Designing a minibinder against a diatom nucleoside diphosphate kinase

A phenylalanine on one of the target's helices was the most distinctive residue of this site, ringed in the starting model by methionines and a tyrosine from the binder. The target was nucleoside diphosphate kinase from Bacillariophyta, the diatoms, and the binder was a three-helix protein of 69 residues. All structures here were predicted, and every shift in binding was computed from them rather than measured.

Target sequence: MERTYIMIKPDGVQRGLIGEIIKRFEQKGYKLLAMKLVSPGQSHMETHYEDLAGKKFFPGLISYMTSGPVCAMVWEGANVVKEGRKMLGATMPSESACGTIRGDFCIEVGRNVCHGSDAVESAEKEIAHWFPEGVNAWESCEKDWVYEG

Starting binder sequence: GMEEMLDIMRYMIRELRRRGDFESARYIQAILRRAEELAERYRREGDEELYREAERLYRLAMRIMMNAV

The predicted pose of the binder on its target:
């Protein structure tokens, strides 16, 4: 089944939003396959953002994303890449609908608390980068109550 | 300088479109249009406040980009 990478950024961790974000994904019916609270090193974040290396904004991006711990997560379910990003809301909180994480909890774009993979291919690359030890496959007892078949 | 800031914003728009973030790309496009207007006036007038305003717009575009990826 489709998987996505969701990360709670340093501001989301500092604001104590880890539990709320987990709750929303679980209540939607998505399965948590892995999570960890981690302080990424500079080279780890540089690899995560390697497509942007050399751009003027790259040093600031790396500096922010290494400024404190992040919560890395893997979620599984139908259309979870696209739906996950809908649940997070638009990049700019002022454009995010009420009911989305950014619409409910964020004010400024520079503090938008979370990241979600933009495509299935990038999700699998991000999962491999952040969880080289692997994830935890399991079968939910609620599957037939979330999916009709 | 001014032209470098405009070029980086053009790159940001292309990258966001490639990633499917069309809303952020549209927002930075609006920022770029405003910054291009300021750049044109700055070339004519040399008013440093126009340059500083373009810098503020560029920093906003950078924050959008950094939080979209």
């Amino acid at each position: 089944m489709e998987r996505t990478y969701i990360m709670i950024k340093p501001d989301g961790v500092q604001r104590g939003l880890i539990g709320e974000i987990i709750k929303r994904f679980e209540q939607k019916g998505y399965k948590l396959l892995a999570m960890k609270l981690v302080s990424p090193g500079q080279s780890h974040m540089e690899t995560h953002y390697e497509d942007l290396a050399g751009k003027k904004f790259f040093p600031g991006l790396i500096s922010y994303m290494t400024s404190g711990p992040v919560c890395a997560m893997v979620w599984e379910g139908a259309n979870v890449v696209k739906e996950g990003r809908k649940m997070l809301g638009a990049t700019m909180p002022s454009e995010s609908a009420c009911g989305t994480i950014r619409g409910d909890f964020c004010i400024e774009v520079g503090r938008n608390v979370c990241h979600g993979s933009d495509a299935v291919e990038s999700a699998e690359k991000e999962i491999a980068h952040w969880f080289p030890e692997g994830v935890n496959a399991w079968e939910s007892c609620e599957k037939d109550w979330v999916y009709e078949g | 300088g001014m032209e470098e800031m405009l070029d980086i914003m053009r790159y940001m728009i292309r990258e966001l479109r490639r990633r499917g973030d069309f809303e952020s790309a549209r927002y930075i496009q609006a920022i770029l249009r405003r910054a291009e207007e300021l750049a044109e006036r700055y070339r004519r007038e040399g008013d440093e406040e126009l340059y500083r305003e373009a810098e503020r717009l560029y920093r906003l575009a950078m924050r959008i980009m950094m939080n979209a990826v």

That phenylalanine, F57, formed a hydrophobic patch with the target's L52 and L61, bordered by K55 and K56. The binder's first and third helices covered this patch, while its second helix lay against the target loop carrying T91 and M92. The binder's C-terminal residues reached the target's Y49, N112 and H115. Each design was made from the best sequence so far, called the parent sequence, and compared with it.

1. Introducing R63Y into the binder sharply lowered its predicted affinity. R63, on the third helix, had only grazed the target's V109, yet with tyrosine there the binder could not be placed reliably on the target. So light a contact did not explain so large a loss, and the change was dropped.

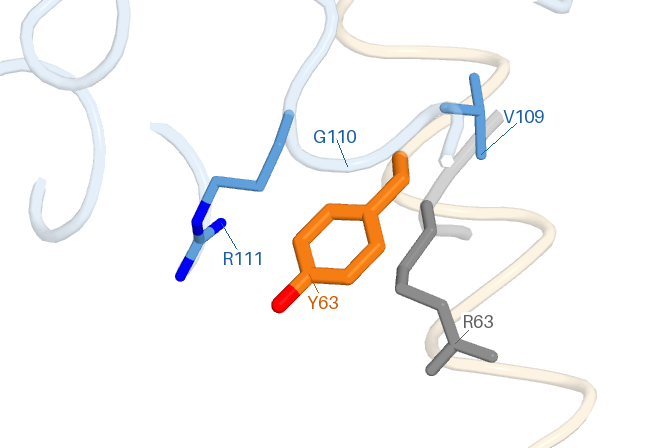
R63Y near the target's V109, G110 and R111, with the old side chain in gray, the new one in orange and target residues in blue. Each close-up shows one of several predicted models, with close polar atoms joined by dashes; the text follows the consensus of the predictions, so the two can differ.

2. By the model's reckoning, the M66A variant was a weaker binder than the parent sequence. From the third helix, M66 had lain across the target's F57, G60 and L61, whereas alanine reached only L61. The binder's D21 gained a salt bridge to the target's R85, and the backbone of its V69 lost a hydrogen bond to the target's Y49. The short side chain probably left the hydrophobic patch underfilled. Methionine stayed.

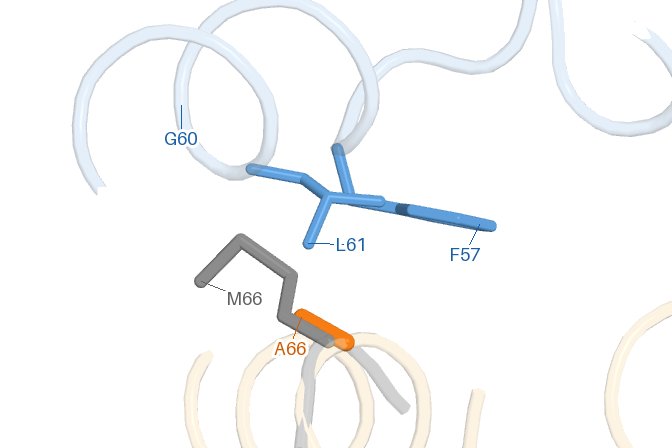
M66A beside the target's F57, G60 and L61.

3. Once Y11W/Y58T was in the sequence, predicted affinity was higher. On the first helix, Y11 had rested against the target's K55 and F57, and tryptophan kept both while adding L52. On the third helix, Y58 had brushed the target's K56, and threonine made no lasting contact. Wider coverage by the indole ring was a plausible cause, though neither change was tested alone. This design became the parent sequence.

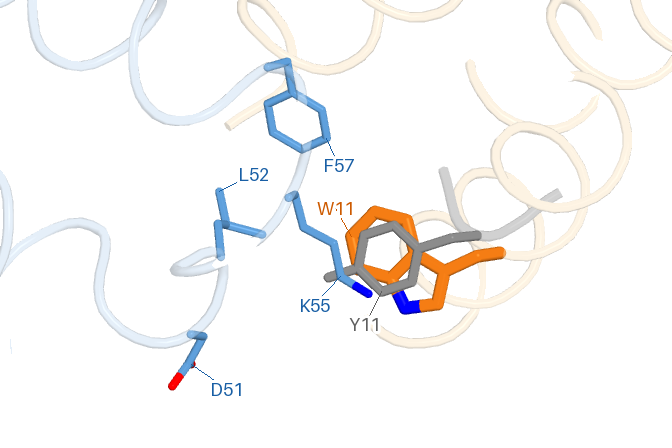
Y11W with the target's D51, L52, K55 and F57.

4. Introducing E23N/V69F greatly reduced computed affinity. On the second helix, E23 had sat near the target's like-charged E95, and asparagine lightly touched the target's A90. At the binder's C terminus, phenylalanine kept valine's contacts with the target's Y49, L52 and H115 and added a backbone hydrogen bond to Y49. Elsewhere some contacts were gained, but the binder's M66 lost the target's G60. The contacts gave no clear reason for the drop, and both changes were discarded.

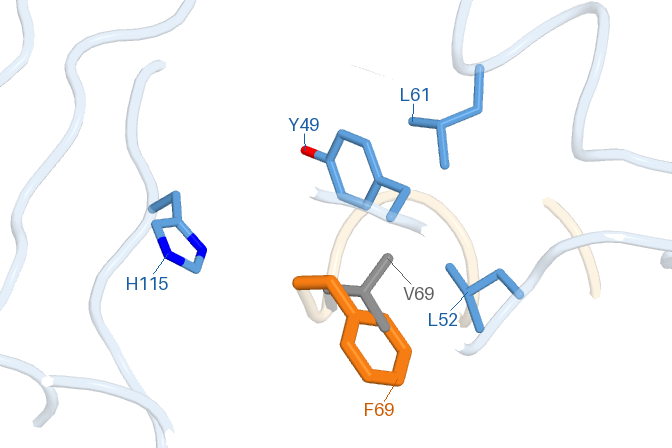
V69F among the target's Y49, L52, L61 and H115.

5. The model judged the N67D variant a weaker binder than the parent sequence. N67, late in the third helix, had hydrogen-bonded to the target's K9, N112 and V109 backbone. Aspartate bonded to K9 and N112 through its own backbone and to the backbone of the target's G110, but lost V109. The binder's M66 and A68 also lost the target's G60 and T91, respectively. A neutral amide, which can donate hydrogen bonds as well as accept them, seemed to suit this loop better, and it was retained.

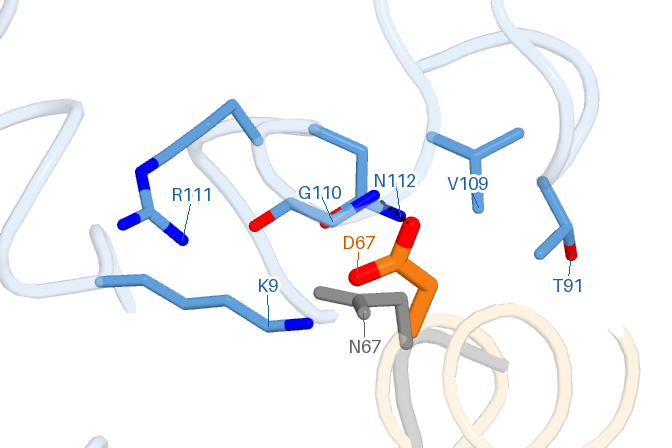
N67D with the target's K9, V109, G110 and N112.

6. With A68E in the sequence, expected affinity was far lower. A68, at the end of the third helix, had nestled against the target's T91, and the glutamate variant gave no dependable model of the complex. A spot that suited a methyl group may have had little room for a long, charged side chain. Alanine was kept.

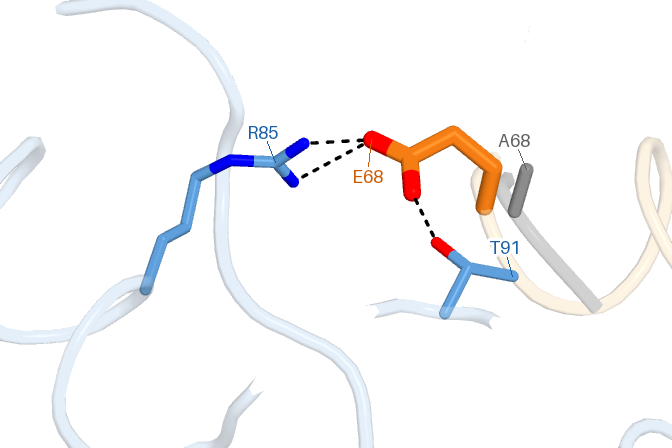
A68E near the target's R85 and T91.

7. Putting W11E into the binder cut its predicted affinity severely. Tryptophan had covered the target's L52, K55 and F57, and with glutamate the model found no convincing binding arrangement. Any attraction to the nearby target lysines apparently could not replace a broad aromatic surface. The parent sequence stood.

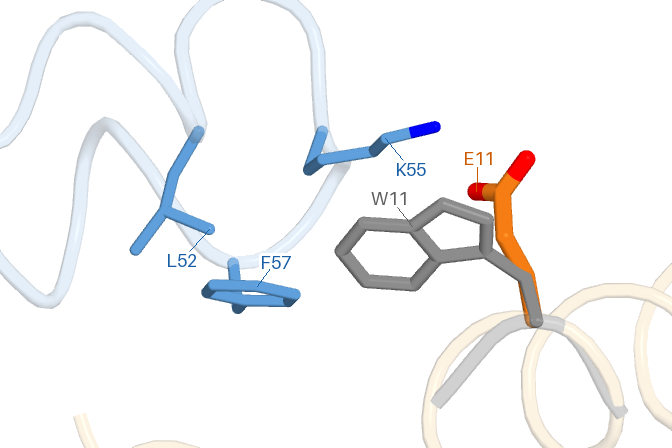
W11E laid onto the earlier design's pose, with the target's L52, K55 and F57.

8. As modelled, the M62F variant bound more weakly than the parent sequence. M62, on the third helix, had leaned on the target's F57, and phenylalanine touched both F57 and K56. The added contact brought no benefit, perhaps because flexible methionine fitted around the target's ring better than a second rigid ring could. The change was not kept.

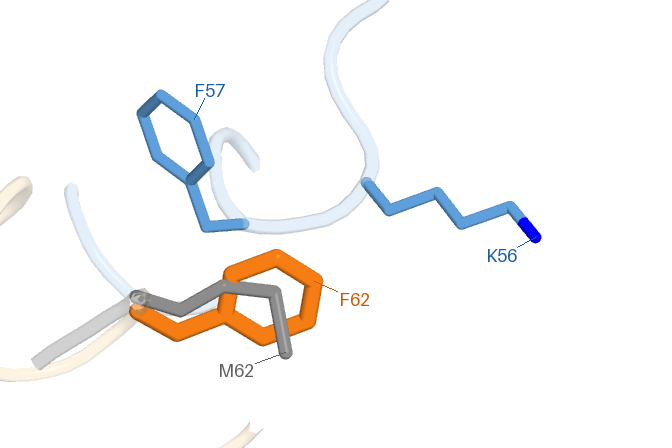
M62F against the target's K56 and F57.

9. Once Y27W/A68Y was in place, computed affinity was much lower. On the second helix, tryptophan kept tyrosine's contact with the target's M92 and added a hydrogen bond to E95. At binder position 68, tyrosine left the target's T91 for R85 and D118, hydrogen-bonding to the latter. Together with A68E, this suggested that position 68 needed a small residue, although Y27W could have contributed. Neither was carried forward.

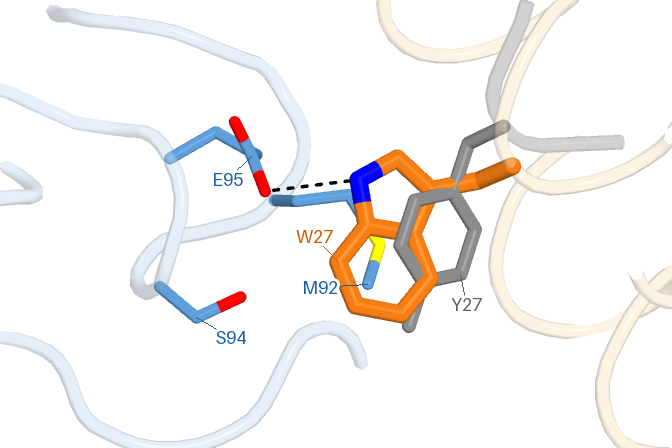
Y27W beside the target's M92, S94 and E95.

10. Introducing W11E/E23R lowered predicted affinity steeply. The binder's R23 turned a like-charge pairing with the target's E95 into a salt bridge. Its E11 lay against the target's K55, K56 and F57 and bonded to the K56 backbone, but lost L52. The binder shifted, gaining contacts through I8 and E15 while its R19, S24 and I64 lost links to the target's D118, T91 and M92. W11E had been very costly alone, so it probably accounted for much of this loss. The pair was rejected.

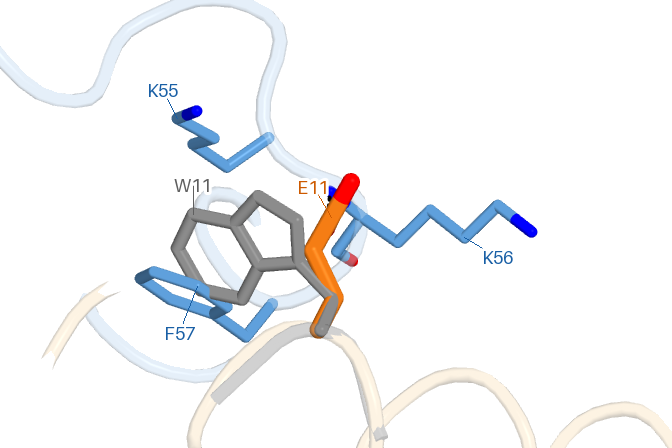
W11E with the old binder laid onto the new pose, showing the target's K55, K56 and F57.

11. By the model's estimate, the E23L variant was a stronger binder than the parent sequence. Leucine removed the negative charge near the target's E95 and only skimmed the target's A90 and M92, while the binder's S24 lost its hydrogen bond to the target's T91. Relief of repulsion was the likeliest reason for the gain. Asparagine and arginine had also removed that charge, but their companion changes may have masked any benefit. E23L joined Y11W/Y58T in the parent sequence.

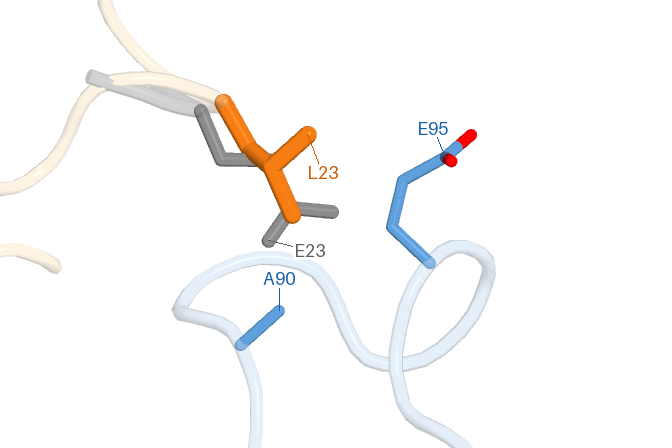
E23L near the target's A90 and E95.

12. With D21Q/M65T present, modelled affinity was far lower. D21, in the loop after the binder's first helix, had hydrogen-bonded to the target's T91, whereas glutamine made only glancing contact with T91 and R85. On the third helix, threonine still met the target's F57, but with a shorter, more polar side chain. The binder's S24 regained its bond to T91, while its M66 lost the target's G60 and its V69 lost a bond to the target's Y49. Either change could have been responsible, and both were dropped.

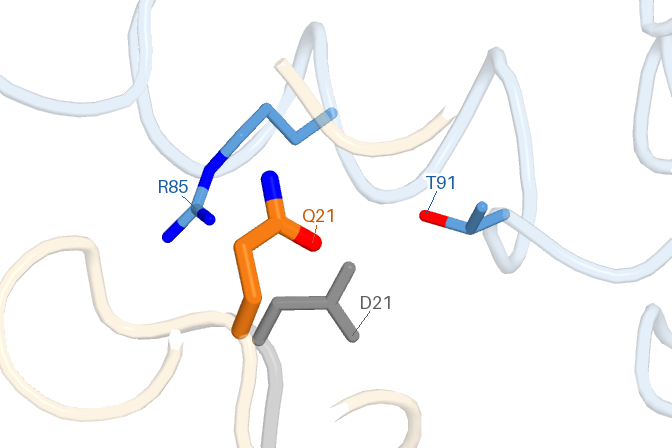
D21Q with the target's R85 and T91.

13. Introducing S24N/M66A weakened predicted binding greatly. On the second helix, asparagine hydrogen-bonded to the target's T91, which serine had only brushed, but the binder's D21 lost its own bond there. A66 kept the target's F57 and L61 but lost G60. The binder's W11 also lost the target's L52, while its R18 and R19 formed salt bridges with the target's D51. M66A had already hurt alone, and the share owed to S24N remained unknown. The parent sequence was retained.

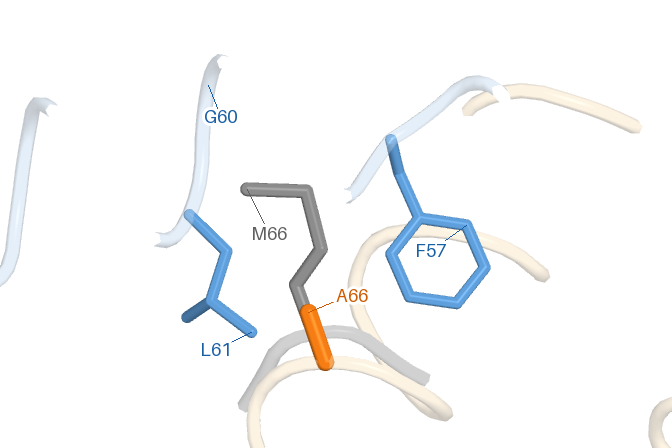
M66A with the target's F57, G60 and L61.

14. The model rated the W11E/Y27L variant a much weaker binder than the parent sequence. It lacked both the ring that had covered the target's L52, K55 and F57 and the ring that had rested on the target's M92, and no trustworthy complex emerged. Since W11E alone had done the same, this said little about leucine at binder position 27. Both changes were set aside.

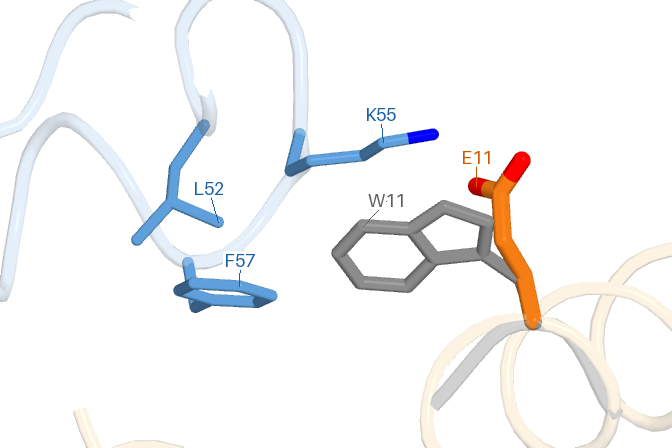
W11E superimposed on the earlier design's pose, beside the target's L52, K55 and F57.

15. Once R19N was in the sequence, expected affinity was much lower. R19, on the first helix, had lain against the target's D118 and formed a salt bridge with it. Asparagine still touched D118 and hydrogen-bonded to it, which suggested that arginine's charge or reach mattered beyond simple contact. Arginine stayed.

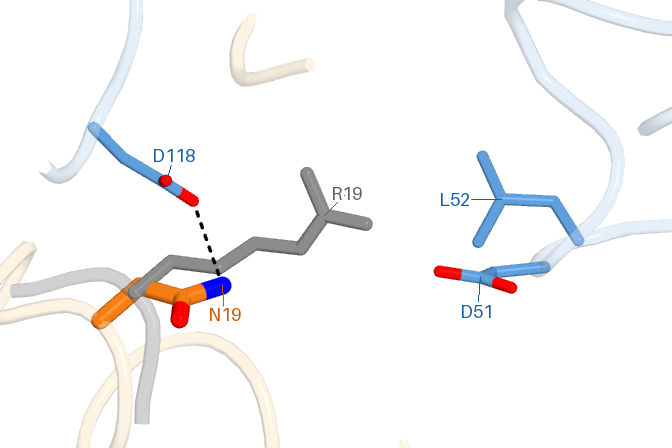
R19N near the target's D51, L52 and D118.

16. Introducing R19Y into the binder sharply reduced its predicted affinity. Tyrosine lost arginine's hold on the target's D118 and made only a backbone hydrogen bond to the target's R85. A large neutral residue had now fared poorly, like a small one, pointing to positive charge as the useful feature. The change was discarded.

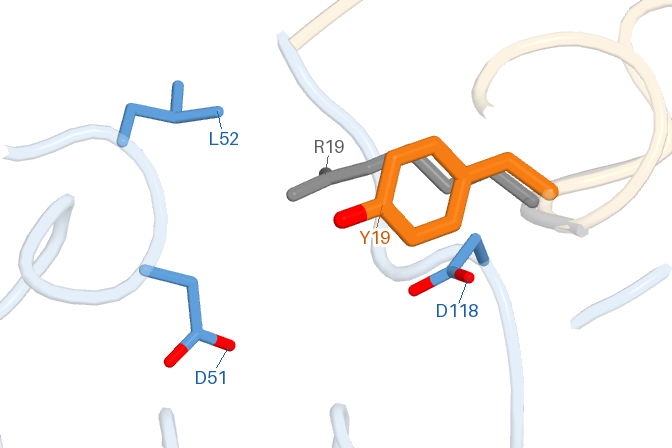
R19Y near the target's D51, L52 and D118.

The best sequence overall came from design 11 and carried Y11W/E23L/Y58T. It was predicted to bind far better than the starting design, with a confidently modelled interface.

Final binder sequence: GMEEMLDIMRWMIRELRRRGDFLSARYIQAILRRAEELAERYRREGDEELYREAERLTRLAMRIMMNAV

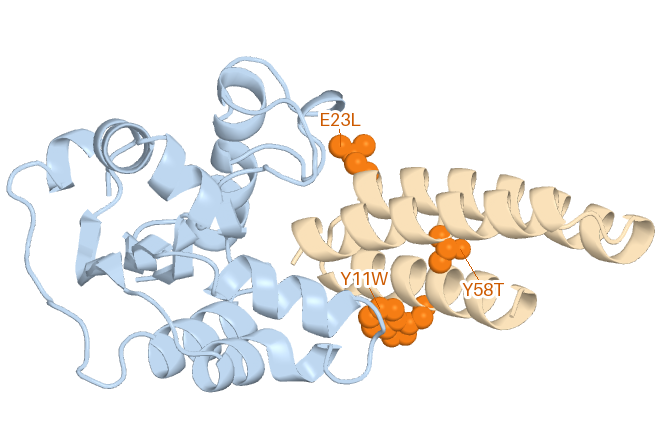
The whole final complex, with the target in pale blue, the binder in pale orange and the side chains that differ from the start as orange spheres.

The predictions favored a binder that covered the target's F57 patch with a large aromatic residue at position 11 and flexible methionines at 62 and 66, with M65 alongside. Around that core they favored the binder's R19 opposite the target's D118, a neutral amide at 67 against the target's V109 to N112 loop, and a small residue at 68 against the target's T91. Arginine was preferred to tyrosine at binder position 63, for unclear reasons. The binder's D21, Y27, I64 and V69 completed the interface, though none was changed in isolation.

The predictions disfavored acidic side chains at binder positions 11, 67 and 68, and at 23, where leucine did better near the target's E95. They also disfavored shortening the binder's M66 or neutralizing its R19. Several designs gained hydrogen bonds or salt bridges and still lost predicted affinity, so a new contact counted for little unless the existing fit was preserved.